# Shaping an antibody interface on a Paramecium ubiquitin-like domain

Our target is a ubiquitin-like domain-containing protein from Paramecium, possibly just one domain of the full protein.

Target sequence: MFSVLGTFFCLLCGSRKERKLLLLTIQDQNHNTYYIKAKPNMKIEEIKSKCGIESERSSLFLEKTLLEDDAKLKEYEITSDTHLTLLLHEEIEQ

Our binder is an antibody Fv, with a heavy chain (HC) and a light chain (LC), each numbered sequentially.

Starting design: VH: EVQLVESGGGLVQPGGSLRLSCAASGFNVAYFYIHWVRQAPGKGLEWVAGILLYVDAIYYADSVKGRFTISADTSKNTAYLQMNSLRAEDTAVYYCARAQVYRGGGMDYWGQGTLVTVSS VL: DIQMTQSPSSLSASVGDRVTITCRASQDIRKKLAWYQQKPGKAPKLLISWASNLESGVPSRFSGSGSGTDFTLTISSLQPEDFATYYCQQNYDDTPTFGQGTKVEIK

Backbone model:
């Protein structure tokens, strides 16, 4: 019982951080809007997948910054209610 | 058919100005990177400037910052390079090129180039 | 700025030779590298993207390899029309940069 508080504090900090969700508003060039709840540890390619878009068929921007598909959301300065811009590529060559 | 056509090159004195145009067809200029790449006589390729109009992203090589301005006009589907305070070392063939918006791709379509000569 | 260094600056080879050109980046650029061919008086032509992806219409004797900082363009059997200058170019950041070029001369 003597370390229960310390253990509880550590577990709560870890659990709360991992379960924190950011609300992303994403808009493409065709004026479609996507509302995505995302964990900070989520990769950009996973966010695109939640929009229903293949990773190689689009590019996601925070303002002017291209977000890398294999990077995690937390690597960028993104908060709740952040607005992102999605560019759907016109063609993909085989 | 994707096509890029440069125009506006010519002879200009040091300190002068010149505006290059890159008329695009077969794609929307706002949704691709448009780059200007120059090549001095007998020299290699040097990237000069790039624009992705959709997100207002504009980038310059250090050698031209403050002197050159890249822009694009979607109504004419044309990109521009305004060159001010020209120097002899700016003498080159200037190409415009298109690139897909993702890393690892390349400049897949190029214009024919337009010659800029800066000489007294 | 990411510097791209090509080697050699020039080479001479015979028709049928295997030709290898190298490109070194000043930092890890993963596979975000392209190769171009330029013939005198012409615009560059994209040969390879993503270090190894051959562009449509490019002969299969051209191949690319590498990742990180060291990259190679190989022409498996040099043809007379391959007389040209070859450039590598990184597309890792927002300021793409070219190598200084490698001139291939046919003996």
């Amino acid at each position: 019982m003597f370390s229960v508080l310390g253990t509880f504090f550590c577990l709560l900090c870890g659990s709360r951080k991992e379960r924190k969700l950011l609300l992303l508003t994403i808009q493409d060039q065709n004026h479609n809007t996507y509302y995505i709840k995302a964990k900070p540890n989520m990769k950009i390619e996973e966010i695109k997948s939640k929009c229903g878009i293949e990773s190689e068929r689009s590019s996601l921007f925070l303002e002017k910054t291209l977000l890398e598909d294999d990077a995690k959301l937390k690597e960028y300065e993104i908060t709740s209610d952040t607005h992102l811009t999605l560019l759907l590529h016109e063609e993909i060559e085989q | 058919e994707v096509q890029l056509v440069e125009s506006g090159g010519g002879l200009v004195q040091p300190g002068g100005s010149l505006r290059l145009s890159c008329a695009a067809s077969g794609f929307n200029v706002a949704y691709f990177y448009i780059h200007w790449v120059r090549q001095a006589p007998g020299k290699g390729l040097e990237w000069v400037a790039g624009i992705l109009l959709y997100v207002d992203a504009i980038y310059y090589a250090d050698s031209v910052k403050g002197r050159f301005t890249i822009s694009a006009d979607t109504s004419k589907n044309t990109a521009y390079l305004q060159m001010n305070s020209l120097r002899a070392e700016d003498t080159a063939v200037y190409y415009c090129a298109r690139a897909q918006v993702y890393r690892g791709g390349g400049m897949d379509y190029w214009g024919q180039g337009t010659l800029v000569t800066v000489s007294s | 700025d990411i510097q791209m260094t090509q080697s050699p600056s020039s080479l001479s080879a015979s028709v049928g030779d295997r030709v290898t050109i190298t490109c070194r980046a000043s930092q890890d650029i993963r596979k975000k590298l392209a190769w171009y061919q330029q013939k005198p008086g012409k615009a560059p032509k994209l040969l390879i993207s993503w270090a190894s992806n051959l562009e449509s219409g490019v002969p299969s004797r051209f191949s690319g390899s590498g990742s990180g900082t060291d990259f190679t363009l190989t022409i498996s059997s040099l043809q007379p029309e391959d007389f040209a200058t070859y450039y590598c170019q990184q597309n890792y950041d927002d300021t793409p940069t070219f190598g200084q070029g490698t001139k291939v001369e046919i003996k």

The site centers on target strands carrying F61, T85 and L87, bordered by loop residues Q29, K64 and L66 and the acidic E68 and D70. Every structure and outcome here comes from computation, with nothing measured in the lab. We compare each variant with the incumbent, the best design so far.

## HC Y102S and G105R

We begin in CDR-H3, where HC Y102 rests against target H89 and HC G105 has no steady contact. With Y102S and G105R, the variant comes out ahead in the prediction, and we carry both forward.

Serine makes no steady contact, the arginine grazes target E56, and HC Q100 now meets H89. Removing the ring may let the loop settle, though either mutation could be responsible.

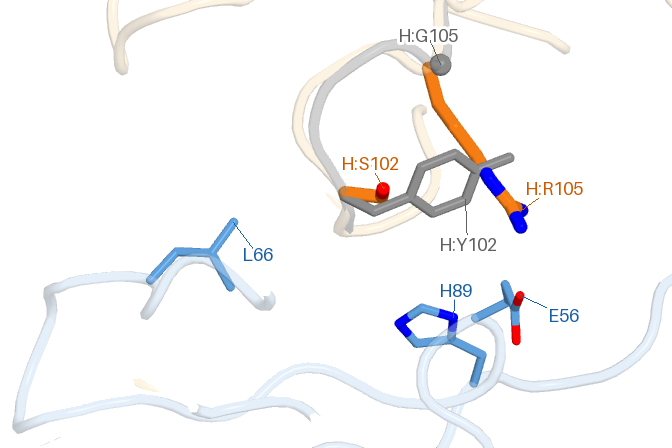
HC Y102S and G105R near target E56, L66 and H89, with old side chains gray, new ones orange and target residues blue. The close-ups each come from a single predicted structure, whose polar contacts are dashed; only those that persist from model to model count as bonds in the text.

## HC F32M, L52F, R98K and Y109P

HC F32 in CDR-H1 lies against target E90, and HC L52 in CDR-H2 against F61. HC R98 and Y109, at the base of CDR-H3, brush target I92. Changing all four makes binding far less likely, by the model.

HC F52 adds target L87, but the other three new residues have no steady contact. HC Q100 leaves H89, and HC V101 loses its backbone hydrogen bonds to target S59 and H89. Altering the loop's base, particularly with proline, may distort it.

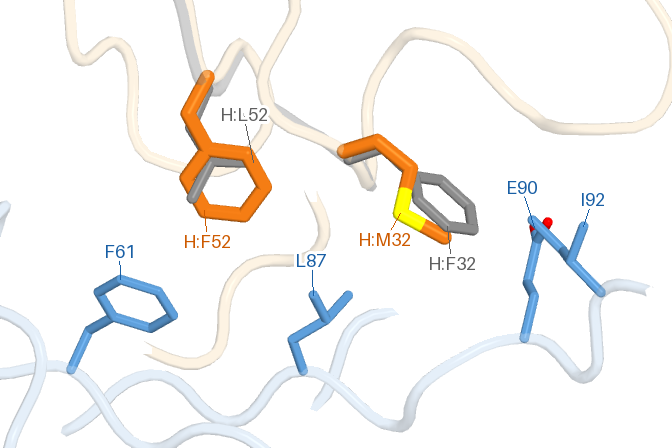
HC L52F and F32M with target F61, L87, E90 and I92.

## HC G26R, F32L, Y33F and Y54R

In CDR-H1, G26 has no steady partner, F32 touches target E90 and Y33 skims L66. In CDR-H2, Y54 lies across target Q29, T85, L86 and L87, hydrogen bonding to the backbone of Q29 and L86. The variant falls far behind in the prediction.

The model cannot place it reliably, so we have no new contacts to read. I suspect Y54R, since a flexible, charged side chain poorly imitates a ring that both packs and hydrogen bonds.

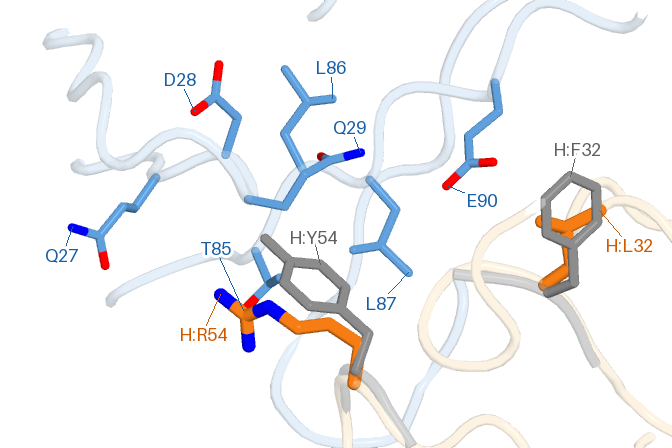
HC Y54R and F32L beside target Q29, T85, L86, L87 and E90.

## HC Y31Q and V101F

HC Y31 in CDR-H1 covers target Q29, L87 and E90. HC V101 nestles among target S59, F61, L66 and L87, with backbone hydrogen bonds to S59 and H89. By the model, this pair leaves the antibody much less likely to bind.

No dependable complex emerges. Glutamine gives up a broad packing surface, and phenylalanine may be too bulky for the valine's niche.

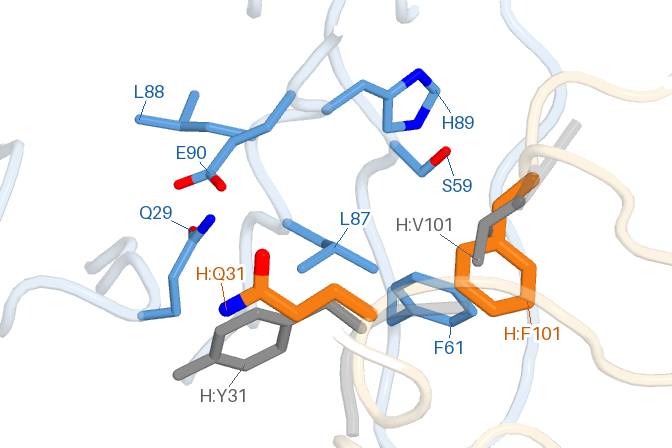
HC V101F and Y31Q among target Q29, S59, F61, L87, H89 and E90.

## HC V55Y and R98M, LC R30K

HC V55 in CDR-H2 sits against target F61 and T85, while HC R98 just reaches I92. LC R30 in CDR-L1 forms a salt bridge with target D70. The prediction puts this variant well behind the incumbent.

Its position on the target is uncertain. Tyrosine may crowd the strands, and lysine keeps the charge but lacks arginine's reach; these remain guesses.

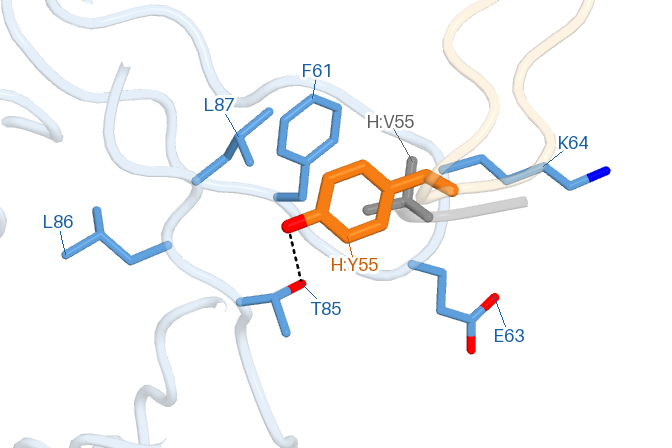
HC V55Y near target F61, E63, K64 and T85.

## LC I29V, K32R and N91S

LC K32 in CDR-L1 forms a salt bridge with target E68. Neither LC I29 nearby nor LC N91 in CDR-L3 has a steady contact. This variant is more likely to bind, by the model, and becomes the incumbent with all three mutations.

LC R32 keeps the bridge, and the other two stay out of contact. Arginine can offer a carboxylate paired hydrogen bonds, which may help, but the contacts alone don't explain the gain.

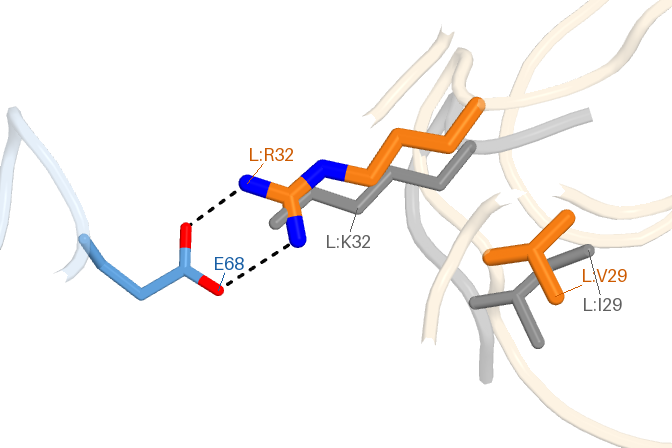
LC K32R and I29V with target E68.

## HC Y31R, Q100R and R103K, LC R30W

HC Y31 touches target Q29 and L87, and HC Q100 touches H89. HC R103 in CDR-H3 leans on target L66 and pairs with E68, while LC R30 pairs with D70. Here the prediction puts the variant a long way behind.

The antibody shifts. HC R31 gains a salt bridge to target E90, but HC R100 and K103 only graze the target, and LC W30 rests on D70 without a complementary charge. One new bridge apparently cannot repay the two given up.

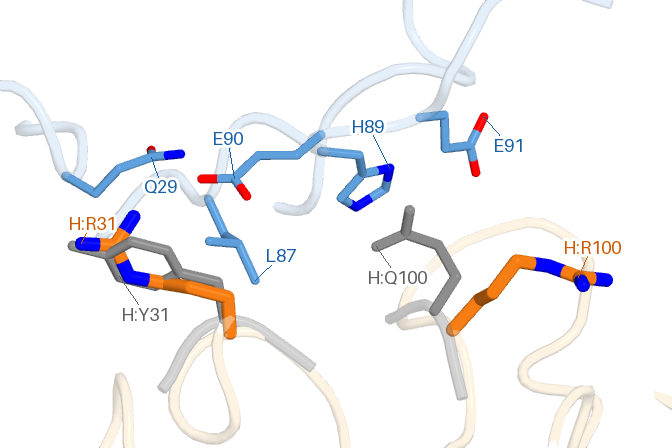
HC Y31R and Q100R with target Q29, L87, H89, E90 and E91.

## HC D56Y, V101G and Y109S, LC R30L

HC D56 in CDR-H2 hydrogen bonds through its backbone to target K64, and HC V101 sits on F61 and L87. HC Y109 has no steady contact; LC R30 holds target D70. Binding becomes much less likely, by the model.

HC Y56 keeps the backbone bond, but HC G101 only skims target L66, and HC S109 and LC L30 have no steady partners. The binder moves, and HC Y54 loses both hydrogen bonds. Stripping away hydrophobic packing and a salt bridge together probably loosens the whole interface.

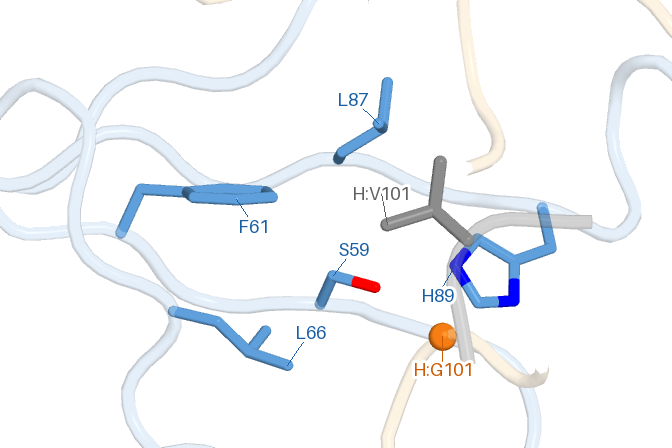
HC V101G facing target S59, F61, L66, L87 and H89.

## HC Y31P, Y54R, D56S and S102Y

HC Y31 and Y54 share target Q29 and L87, HC D56 bonds to K64, and HC S102 brushes H89. With these four replaced, the variant ends up far behind in the prediction.

The model finds no convincing arrangement. Losing both tyrosines from the same patch is a plausible cause, although proline could also reshape CDR-H1.

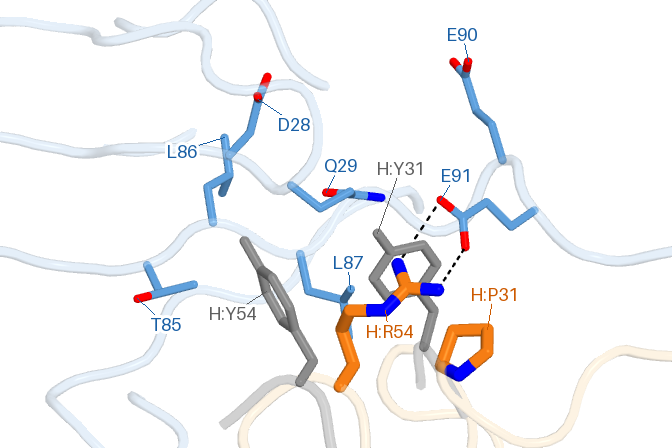
HC Y54R and Y31P near target Q29, T85, L86, L87 and E90.

## HC L52F and V101L, LC N53R

HC L52 and V101 both touch target F61, and the valine also meets L87 and bonds to S59 and H89. LC N53 in CDR-L2 has no steady contact. This combination is less likely to bind, by the model.

HC F52 spans target F61 and L87, while HC L101 moves to L87, H89 and I92 without those backbone bonds. LC R53 finds no partner. The antibody shifts, taking HC Q100 off H89 and HC R103 off L66, perhaps to accommodate two larger side chains.

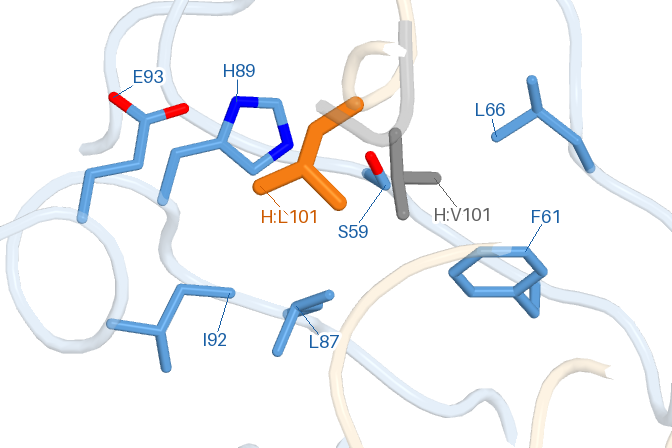
HC V101L among target S59, F61, L66, L87, H89 and I92.

## HC F32R, V55M and S102W, LC R30H

HC F32 meets target E90, HC V55 touches F61 and K64, and HC S102 lightly contacts H89. LC R30 bridges to target D70. The resulting variant lands far behind in the prediction.

No reliable placement is found. Methionine and tryptophan may demand too much room, and histidine, mostly neutral, is a poor substitute in a salt bridge.

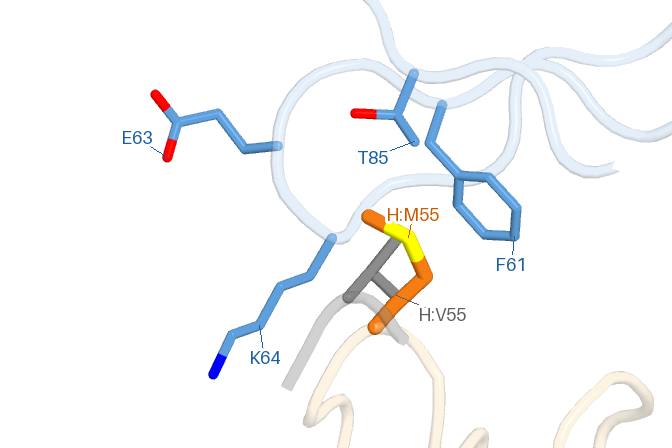
HC V55M beside target F61, E63, K64 and T85.

## HC L52F and V101L

Now we take these two mutations alone, replacing the leucine on target F61 and the valine on F61 and L87. The pair comes out behind in the prediction, so LC N53R is not needed to explain the earlier setback.

Again the binder shifts, and HC F52 covers target F61 and L87. HC L101 keeps the backbone bond to target H89 and packs against H89 and I92, but leaves F61. In this loop, leucine seems to miss the hydrophobic center.

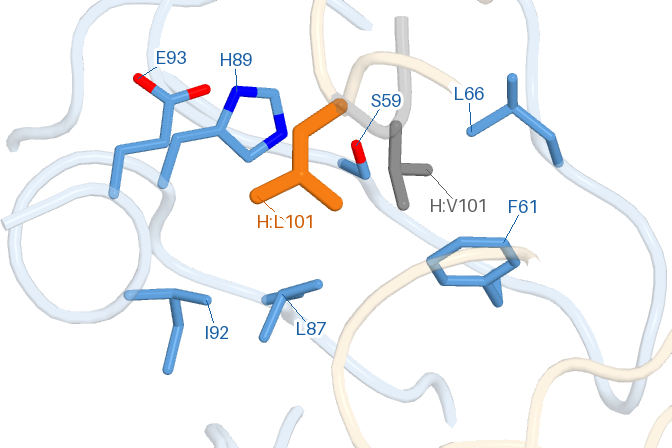
HC V101L with target S59, F61, L66, L87, H89 and I92.

## HC L52F, V101L, S102T and G106A

The same pair, at the residues facing target F61, now comes with two more CDR-H3 mutations. HC S102 only grazes target H89, and HC G106 has no steady contact. By the model, this variant is more likely to bind, and all four mutations enter the incumbent.

In a shifted complex, HC F52 stays on target F61, HC L101 fits among S59, F61, L66 and I92, and HC T102 covers H89 and I92. HC A106 makes no steady contact. Threonine and alanine restrict the backbone more than their predecessors and may steer the leucine into place. Together they reverse the pair's outcome, but we cannot divide the credit.

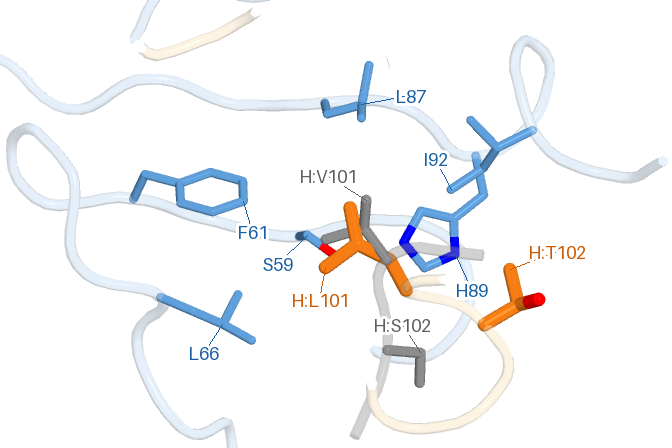
HC V101L and S102T with target S59, F61, L66, L87, H89 and I92.

## HC Q100R, T102S and R105G

In the new incumbent, HC Q100 hydrogen bonds to the backbone of target I92 and Q94. HC T102 rests on H89 and I92, and HC R105 on L66. Replacing the three puts the variant behind in the prediction.

HC R100 gains a salt bridge and HC S102 a hydrogen bond, both with target E93. However, HC G105 loses L66, HC L101 and S102 lose I92, and HC R98 no longer bonds to Q94. Backbone bonds and packing seem worth more here than an exposed charge pair.

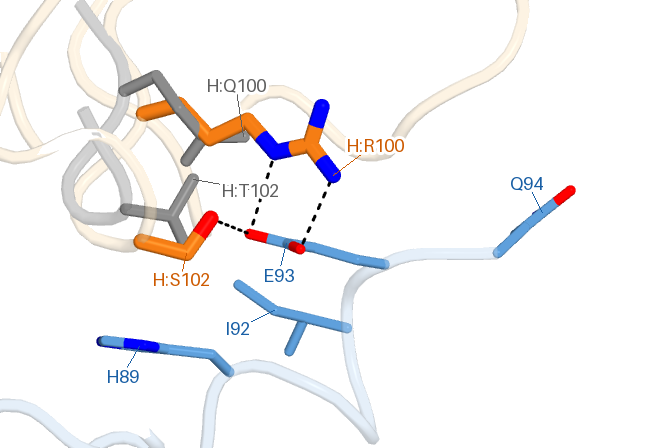
HC T102S and Q100R near target H89, I92, E93 and Q94.

## HC Y31R, V55Y, Q100V and T102Q

HC Y31 touches target Q29, L87 and E91, and HC V55 touches F61, K64 and T85. HC Q100 bonds to the target's tail, with HC T102 on H89 and I92. This set is far less likely to bind, by the model.

HC Y55 and Q102 keep their predecessors' partners, HC R31 moves to a salt bridge with target E90, and HC V100 loses contact. HC Y54, though unchanged, loses both hydrogen bonds, possibly displaced by its bulkier neighbor.

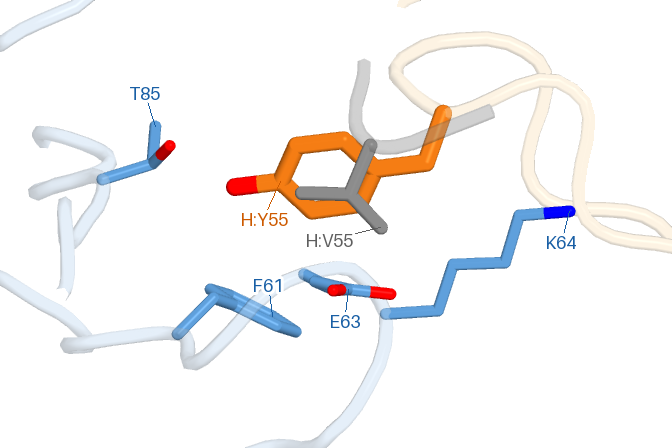
HC V55Y with target F61, E63, K64 and T85.

## HC A57W, LC R30Y and D94Q

HC A57 in CDR-H2 rests against target K64, which LC D94 in CDR-L3 brushes. LC R30 touches target E68 and pairs with D70. In the prediction, the variant drops far behind.

HC W57 reaches target F61 and L66 and bonds to the backbone of K64, but both new LC residues lose contact. The antibody shifts, and HC Y31 leaves target E91 as HC F32 leaves I92. The tryptophan's gains probably cannot offset that displacement and the missing salt bridge.

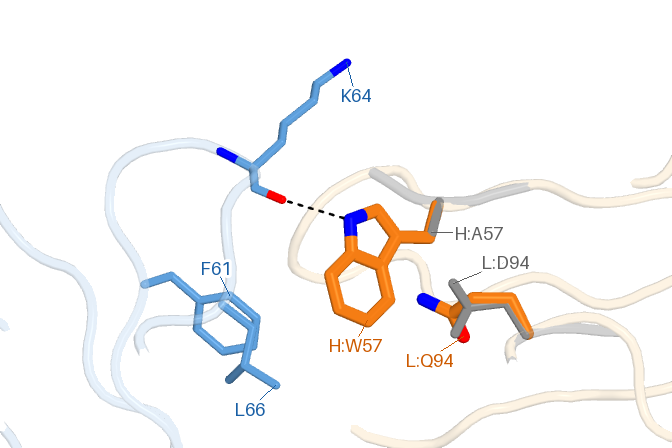
HC A57W and LC D94Q near target F61, K64 and L66, with the old binder laid onto the new pose.

## What this target wants from a binder

The best design carries HC L52F, V101L, Y102T, G105R and G106A, plus LC I29V, K32R and N91S. It comes out far ahead of the start in the prediction, with a confidently modelled interface.

Final design: VH: EVQLVESGGGLVQPGGSLRLSCAASGFNVAYFYIHWVRQAPGKGLEWVAGIFLYVDAIYYADSVKGRFTISADTSKNTAYLQMNSLRAEDTAVYYCARAQLTRGRAMDYWGQGTLVTVSS VL: DIQMTQSPSSLSASVGDRVTITCRASQDVRKRLAWYQQKPGKAPKLLISWASNLESGVPSRFSGSGSGTDFTLTISSLQPEDFATYYCQQSYDDTPTFGQGTKVEIK

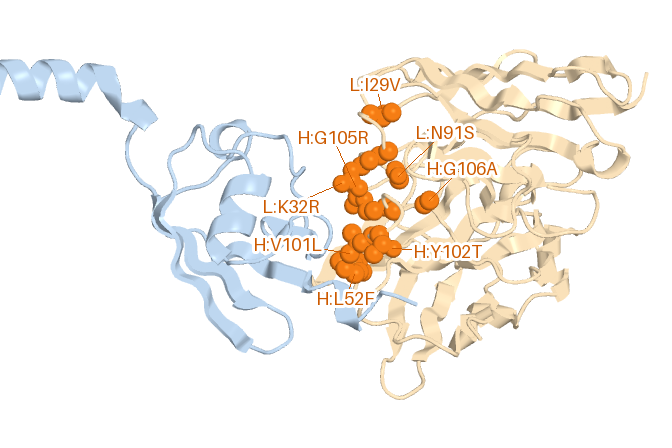
The final complex, with the target pale blue, the binder pale orange and side chains that differ from the start as orange spheres.

The predictions favor tyrosines at HC 31 and 54 over target Q29 and L87, with Y54 hydrogen bonding to the target backbone. Around target F61, they favor hydrophobic side chains: a compact valine at HC 55, and F52 and L101 when accompanied by T102 and A106. HC Q100 and R98 supply hydrogen bonds to the tail's backbone, while HC R105 lies on target L66. At the acidic edge, arginines at LC 30 and 32 suit target D70 and E68.

They disfavor variants that replace either tyrosine or LC R30, enlarge HC 55, put glycine or phenylalanine at HC 101, or trade established contacts for salt bridges to target E90 or E93. Because these mutations all come in groups, each preference is an inference, and a side chain is best judged together with the loop that presents it.